# Reading a nanobody interface with a tRNA_anti-like protein, one mutation at a time

The target is a tRNA_anti-like sequence from a Saprospiraceae bacterium, possibly one domain of a larger protein: MKKILTFGLLIALLAGIYGYFQWNKPHKDTSKISADVVLDANDLLHAFESDESKANTQYLDKVIKVNGIIKQVENNESGKITLILATDGEMSSITCNFEPPAAKGLTQLRQGQQISIKGLCSGALMDDLMGNTVVLDRCSLAQK

The starting binder is a nanobody (VHH) of 112 residues: EVQLVESGGGLVQAGGSLRLSCVASGIDLSENDLAWYRQPPGNERDWVATIIKKGTVYADSVKGRFTVSRDNAKNTLYLQMNSLEPEDTATYYCWDFQTDIWGQGTLVTVSS

Backbone model:
């Protein structure tokens, strides 16, 4: 009885700690992290289109400062915002995901506006039907 | 006083071409990010293209058909529209990002 109760309490504590970290992940946005790489939206997309394996070596899990033109602003539930940056190719883009702290103020941005964004490169989604996009996560606004 | 004046709109047949002009006064277009937008009848303004120092970016719906250029000596922004479709019918506006100033617009009507 006492050993079962102690084991159960330990499991509940570990599950609570795990759940807290998953829910509140202490992931700061990239606003205070120096960019590893700086480039334009077209150059980033073209790198992945040319040679995805090489582009992953260069950019995956790197903090990237990307300069581009806003094609679309998507307001997601829970205060998350996705900015889609235009690229040369049809149905191609850079997808920039902002978590709630960094997402404030972004709803006032306009299609066609030039912007600089810093984010963690999660790789690319390459699809003949849906198009090609490079995904940046934990994004923040950056200085030009 | 900052002012943008669009011109060159009119009636054109589908498949035709038209060139719009946007003449600026009170600002130097060579240093600013500039854009074309359009407002179809009864709809919101849609982005068409943006020109910056590094180049020009187009909305997907106009890529390959529209070309933006500028003439810094005339302080004028151009929109060359080719292969026009009825869906291109709209009032076209130029916009300066830095001043947030819009022109009065010029109407383009594309008939089938």
């Amino acid at each position: 009885m006492k050993k079962i109760l102690t084991f159960g309490l330990l499991i509940a504590l570990l599950a609570g700690i795990y759940g807290y970290f998953q829910w509140n992940k202490p992931h700061k946005d990239t606003s205070k992290i120096s960019a590893d790489v700086v480039l334009d939206a077209n150059d980033l997309l073209h790198a992945f289109e040319s040679d995805e394996s090489k582009a992953n070596t260069q950019y995956l899990d790197k903090v990237i400062k990307v300069n581009g033109i806003i094609k679309q602003v998507e307001n997601n539930e829970s205060g998350k915002i996705t900015l889609i940056l235009a690229t040369d190719g049809e149905m191609s883009s850079i997808t920039c995901n902002f978590e709630p702290p960094a997402a404030k103020g972004l709803t006032q941005l306009r299609q066609g506006q030039q912007i600089s964004i810093k984010g963690l490169c999660s790789g690319a989604l390459m699809d003949d039907l849906m198009g090609n996009t490079v995904v940046l996560d934990r994004c923040s606004l950056a200085q030009k | 006083e900052v002012q943008l004046v669009e011109s060159g709109g009119g009636l054109v047949q589908a498949g035709g071409s038209l060139r719009l002009s946007c003449v600026a006064s009170g600002i130097d277009l060579s240093e600013n990010d500039l854009a074309w937008y359009r407002q179809p009848p009864g709809n919101e303004r849609d982005w068409v293209a943006t020109i910056i120092k590094k180049g020009t970016v187009y909305a997907d719906s106009v890529k390959g058909r529209f070309t933006v250029s500028r003439d810094n000596a005339k302080n004028t922004l151009y929109l060359q529209m080719n292969s026009l479709e009825p869906e291109d019918t709209a009032t076209y506006y130029c916009w300066d990002f830095q001043t947030d100033i819009w022109g009065q617009g010029t109407l383009v009507t594309v008939s089938s």

The site centres on the target's strand residues I69, K71, G112, Q113 and Q114, with D40 nearby. Loops contribute A86 to E90, R110, Q111 and K144. The nanobody meets this surface with its framework as well as its CDRs, laying framework W47 across target I69, K71, Q111 and G112.

Numbering runs sequentially along each chain and follows no antibody scheme. All structures and changes in binding here are computed, and none has been checked by measurement. Each candidate is compared with the parent sequence, meaning the best design up to that point.

## I52→V

Binder I52, in CDR2, rests against target I69 and Q114, and valine shortens it by a carbon. Applied to this nanobody, I52→V is predicted to yield a looser binder. The candidate has no reliably placed complex, so I can only infer that the extra carbon provides useful packing in this background.

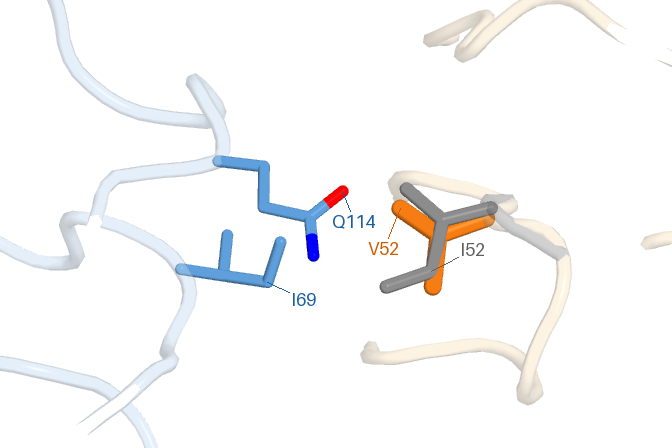
The I52→V mutation, with the old side chain in gray, the new one in orange, and target I69 and Q114 in blue. Dashes in these pictures mark polar contacts in a single prediction; some don't hold up in repeat predictions, and the text doesn't count them.

## I52→N

Asparagine puts a polar amide where the same isoleucine meets target I69 and Q114. In the prediction, this seems to hurt binding. The binding geometry is uncertain, but an amide would plausibly pay to shed its water beside a hydrocarbon like I69. The parent sequence keeps I52.

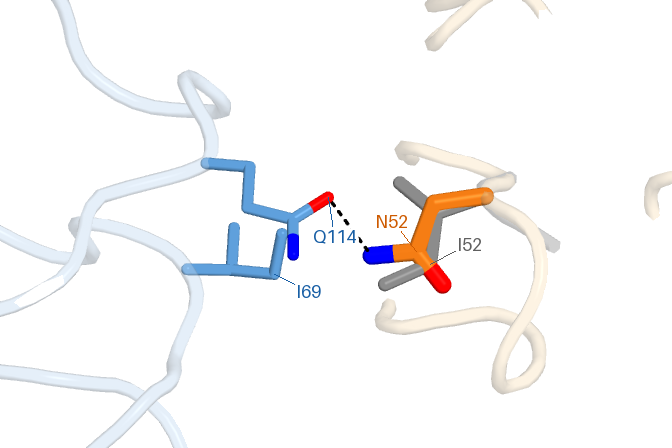
I52→N beside target I69 and Q114.

## F97→K

In the binder's CDR3, F97 lies against target Q113, and this mutation trades its ring for a flexible, positively charged chain. With F97→K, the nanobody is expected to bind less tightly. There is no trustworthy pose to inspect, though a cation may be unwelcome on a surface that already carries target R110 and K144.

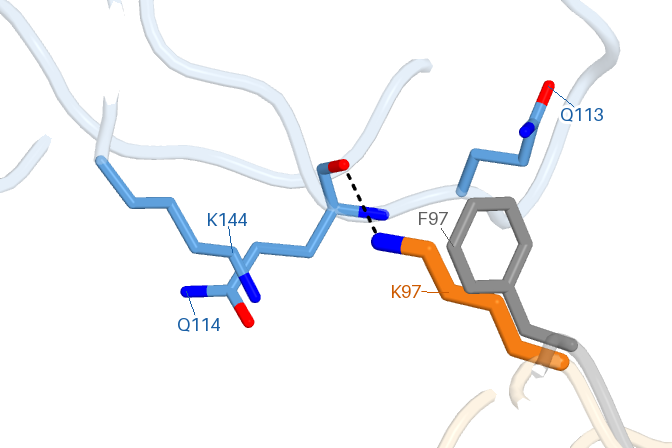
F97→K with target Q113, Q114 and K144.

## D33→L

Binder D33, in CDR1, only grazes target Q114 and K144. Leucine removes its charge and adds hydrophobic bulk. D33→L seems to diminish the computed affinity.

L33 does settle against target Q114, and binder W95 gains contact with target Q113, so the contacts do not explain the loss. Perhaps a greasy side chain is a poor match for such polar neighbours.

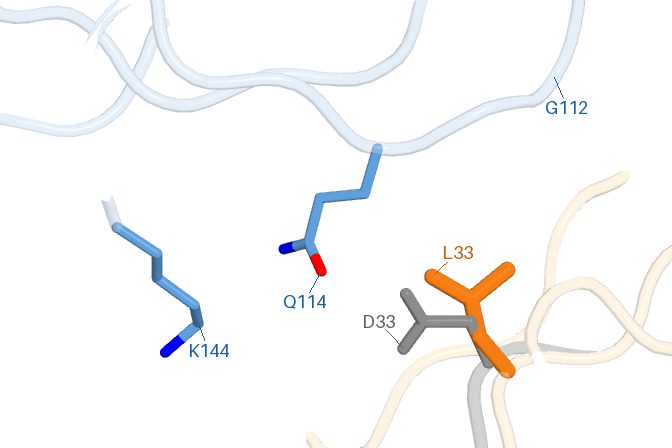
D33→L with target G112, Q114 and K144.

## D33→F

Phenylalanine brings an aromatic ring to the same spot, where the aspartate just reaches target Q114 and K144. As modelled, D33→F appears to compromise binding severely, and no convincing complex emerges. Taken with leucine, this suggests that hydrophobic bulk is costly here, and more so as it grows. The starting design remains the parent sequence.

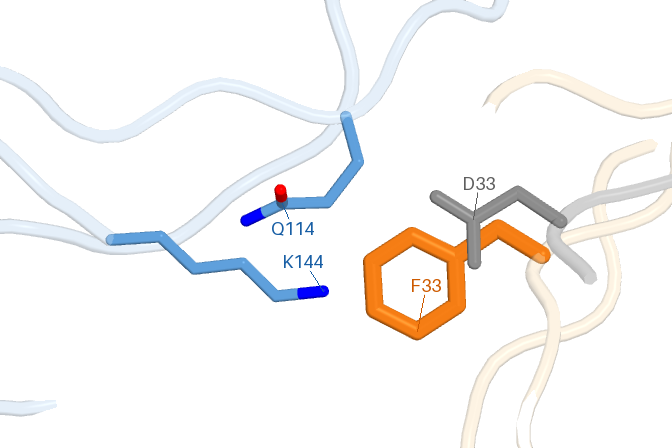
D33→F beside target Q114 and K144.

## D100→T

Binder D100, in CDR3, forms a salt bridge with target R110, and threonine replaces it with a small neutral side chain. D100→T is predicted to give a tighter binder, and it is carried forward.

T100 makes no persistent contact with the target, while binder F97 now also reaches target G112. An exposed salt bridge often earns little, because water solvates the separate charges well. My guess is that releasing this one lets CDR3 sit more comfortably against the strand.

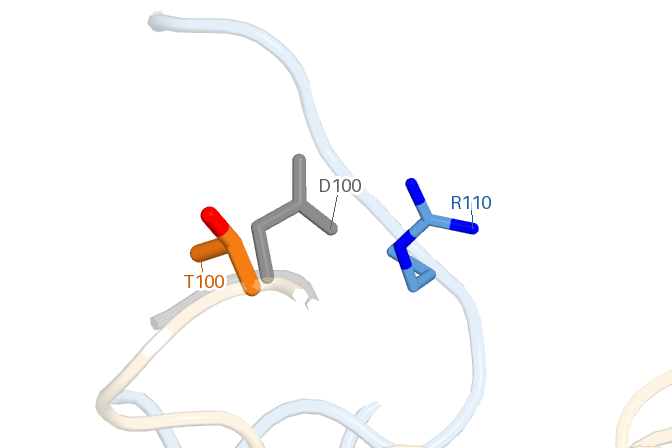
D100→T near target R110.

## T50→A

Binder T50, in CDR2, touches target I69 and hydrogen-bonds to the backbone of target G112. Alanine strips away both its hydroxyl and its branching methyl. The calculation suggests that this hurts binding badly. The candidate cannot be placed with confidence, which would make sense if the threonine's hydrogen bond and packing together help to seat CDR2.

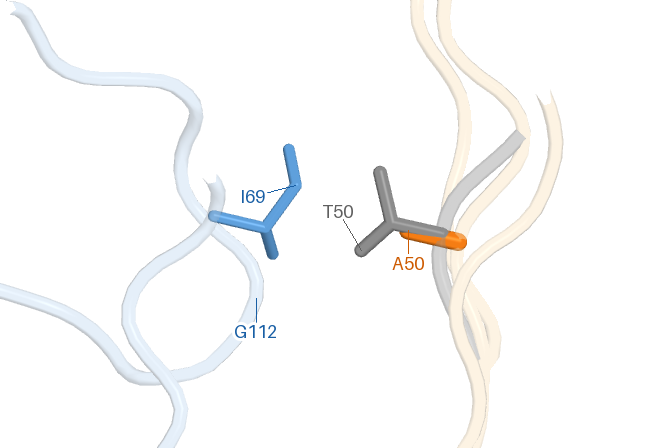
T50→A, laid onto the earlier design's pose, with target I69 and G112.

## F97→Q

In the parent sequence, binder F97 covers target G112 and Q113. Glutamine exchanges the ring for a neutral amide. With F97→Q, the modelled nanobody appears to bind more tightly, and this candidate becomes the parent sequence.

Q97 lies along target Q113 and Q114 and hydrogen-bonds to the Q114 backbone, which a phenyl ring cannot do. Binder W95 also picks up target Q113. That contact accompanies the unfavorable D33→L too, so the hydrogen bond looks the likelier source of the gain.

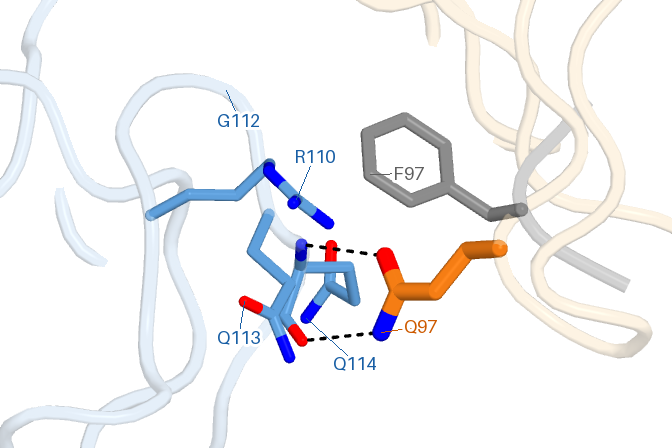
F97→Q among target R110, G112, Q113 and Q114.

## T50→S

Serine keeps the hydroxyl of binder T50 and drops the methyl, at the position that engages target I69 and the G112 backbone. T50→S seems to lower the predicted affinity.

S50 still touches I69 and still makes the hydrogen bond, so the contacts alone offer no explanation. The methyl may fill space more snugly, or its branching may hold the hydroxyl in the orientation needed for bonding.

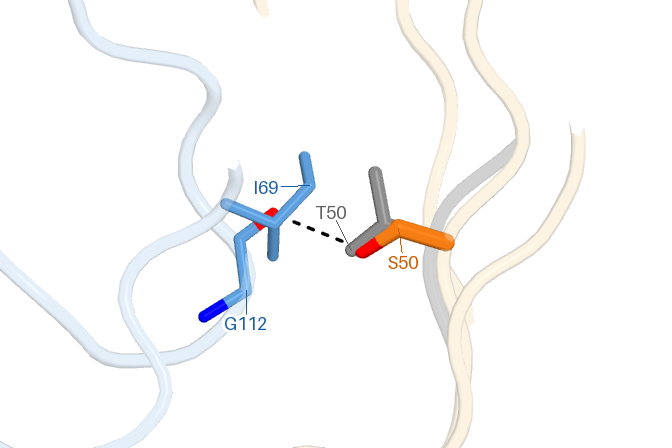
T50→S beside target I69 and G112.

## T50→N

Asparagine offers a longer polar group where binder T50 meets target I69 and G112. By the calculation, T50→N appears to compromise binding heavily.

N50 retains both the I69 contact and the backbone hydrogen bond, but binder I52 loses touch with target Q114. I suspect that accommodating the amide displaces the neighbouring part of CDR2. Together with alanine and serine, this points to a need for threonine's particular shape, and T50 stays.

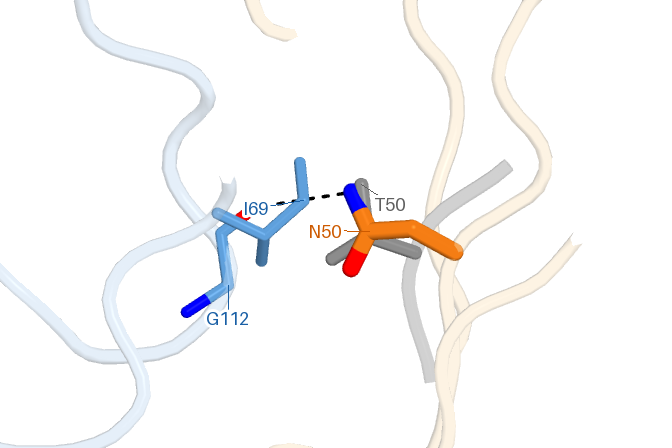
T50→N with target I69 and G112.

## I52→V again

Binder I52 still contacts target I69 and Q114, and valine now enters a parent sequence carrying T100 and Q97. Here I52→V is predicted to yield a roughly equivalent binder, and it is not adopted.

V52 keeps Q114 and lets go of I69. The same mutation is unfavorable in the starting design, so the altered CDR3 may make the interface less dependent on isoleucine's reach. These candidates cannot tell us whether T100, Q97 or both provide that tolerance.

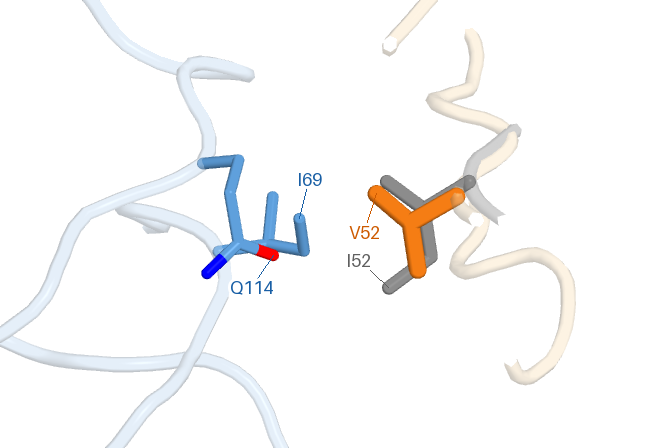
I52→V shown with target I69 and Q114.

## Q97→Y

Binder Q97 lies against target Q113 and Q114 and bonds to the Q114 backbone. Tyrosine returns a ring to this position, now tipped with a hydroxyl. In the model, this seems to hurt binding greatly. No dependable pose results, but a hydroxyl at the far end of a rigid ring is unlikely to land where the glutamine amide does.

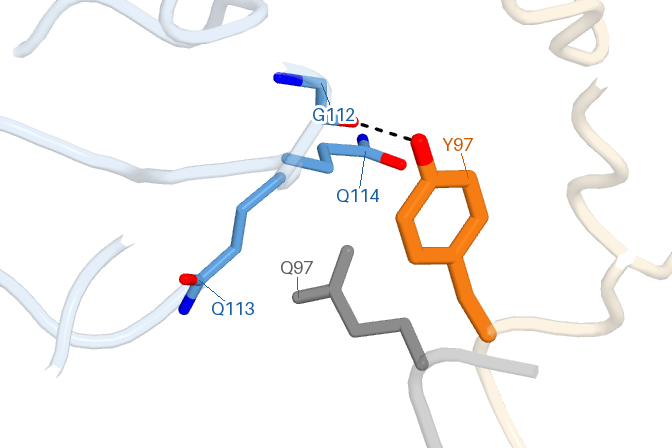
Q97→Y with target G112, Q113 and Q114.

## Q97→R

Arginine puts a longer, charged hydrogen-bond donor in place of the binder glutamine that runs along target Q113 and Q114. With Q97→R, the nanobody is expected to bind far less tightly, and its placement is uncertain.

As with lysine, repulsion from the target's basic residues is possible. Charge cannot account for tyrosine or phenylalanine, however, so the broader inference is that this spot suits a neutral, polar side chain of moderate size. Q97 is retained.

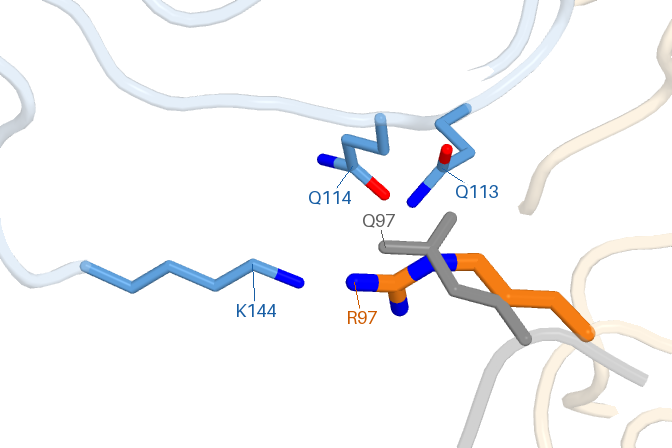
Q97→R near target Q113, Q114 and K144.

## V57→A

Binder V57, in CDR2, leans on target I69, and alanine trims it to a single methyl. V57→A seems to enhance the computed affinity, and it joins the parent sequence.

A57 still touches I69, so there is no new partner to explain the gain. Binder W47, T50 and I52 also gather around that isoleucine, and a smaller residue may ease crowding among them.

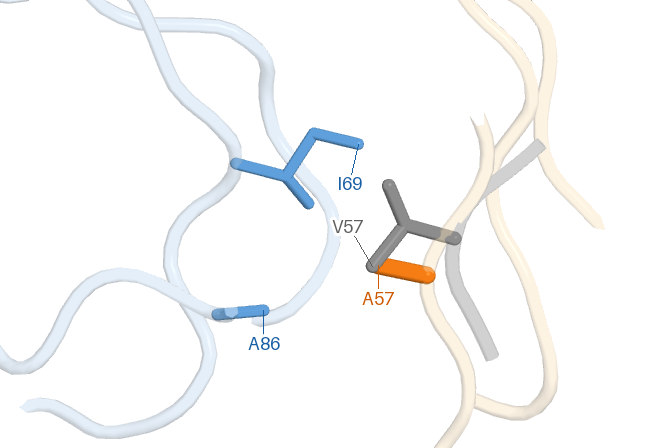
V57→A with target I69 and A86.

## D33→S

In the current parent sequence, binder D33 sits against target Q114 and forms a salt bridge with target K144. Serine is smaller and uncharged but still polar. According to the prediction, D33→S appears to be neutral, so D33 stays.

S33 keeps the Q114 contact without the salt bridge, which suggests that the charge pair contributes little. A small polar residue may be all this position needs, although the leucine and phenylalanine comparisons come from the starting background.

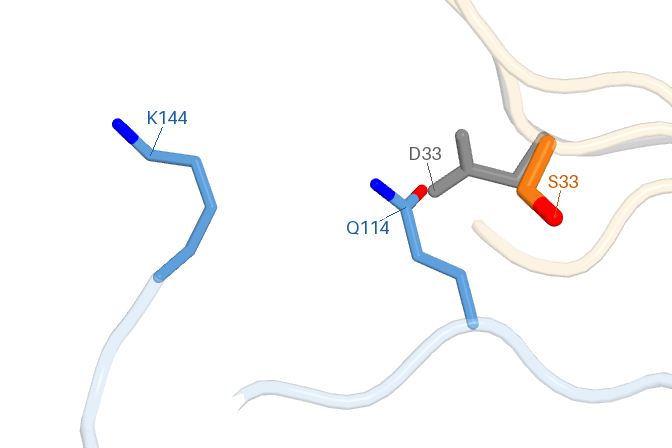
D33→S beside target Q114 and K144.

## The resulting design

The best design carries V57→A, F97→Q and D100→T: EVQLVESGGGLVQAGGSLRLSCVASGIDLSENDLAWYRQPPGNERDWVATIIKKGTAYADSVKGRFTVSRDNAKNTLYLQMNSLEPEDTATYYCWDQQTTIWGQGTLVTVSS

It is predicted to bind far better than the starting nanobody, and its interface is modelled with confidence.

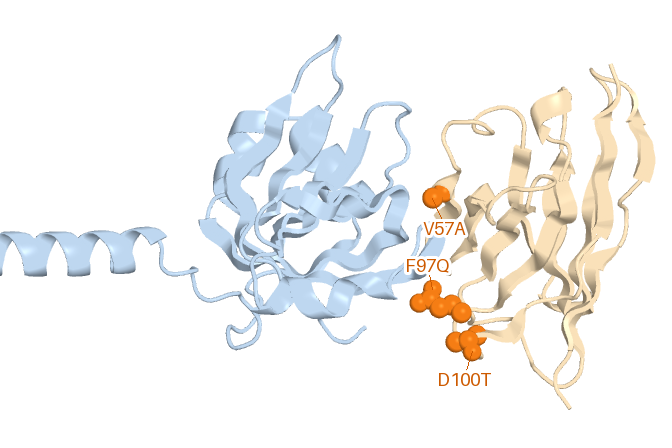
The whole final complex, with the target in pale blue, the binder in pale orange, and the side chains that differ from the start as orange spheres.

## What this target wants from a binder

The predictions favor close packing around target I69, combined with hydrogen bonds to the target backbone between Q111 and Q114. In the binder's CDR2, that means threonine at 50 to bond with target G112, and alanine in preference to valine at 57. Isoleucine is the safest choice at 52, where tolerance of valine depends on the background. In CDR3, they favor glutamine at 97 to reach the backbone of target Q114, and threonine over aspartate at 100, even at the cost of a salt bridge. Binder position 33 accepts a small polar residue, either aspartate or serine.

The framework supplies much of the remaining modelled interface. Binder W47 spans the centre of the site, Y37 bonds to the backbone of target Q111, D60 pairs with target K71, and K63 bonds to the backbone of target D88 and G89. These residues are never varied, nor is CDR3's W95 against target Q113, so their individual worth is untested.

The predictions argue against large hydrophobic residues at binder position 33, against alanine, serine or asparagine at 50, against asparagine at 52, and against aromatic or positively charged side chains at 97. At the positions explored, they favor a well-fitted side chain over extra bulk or charge.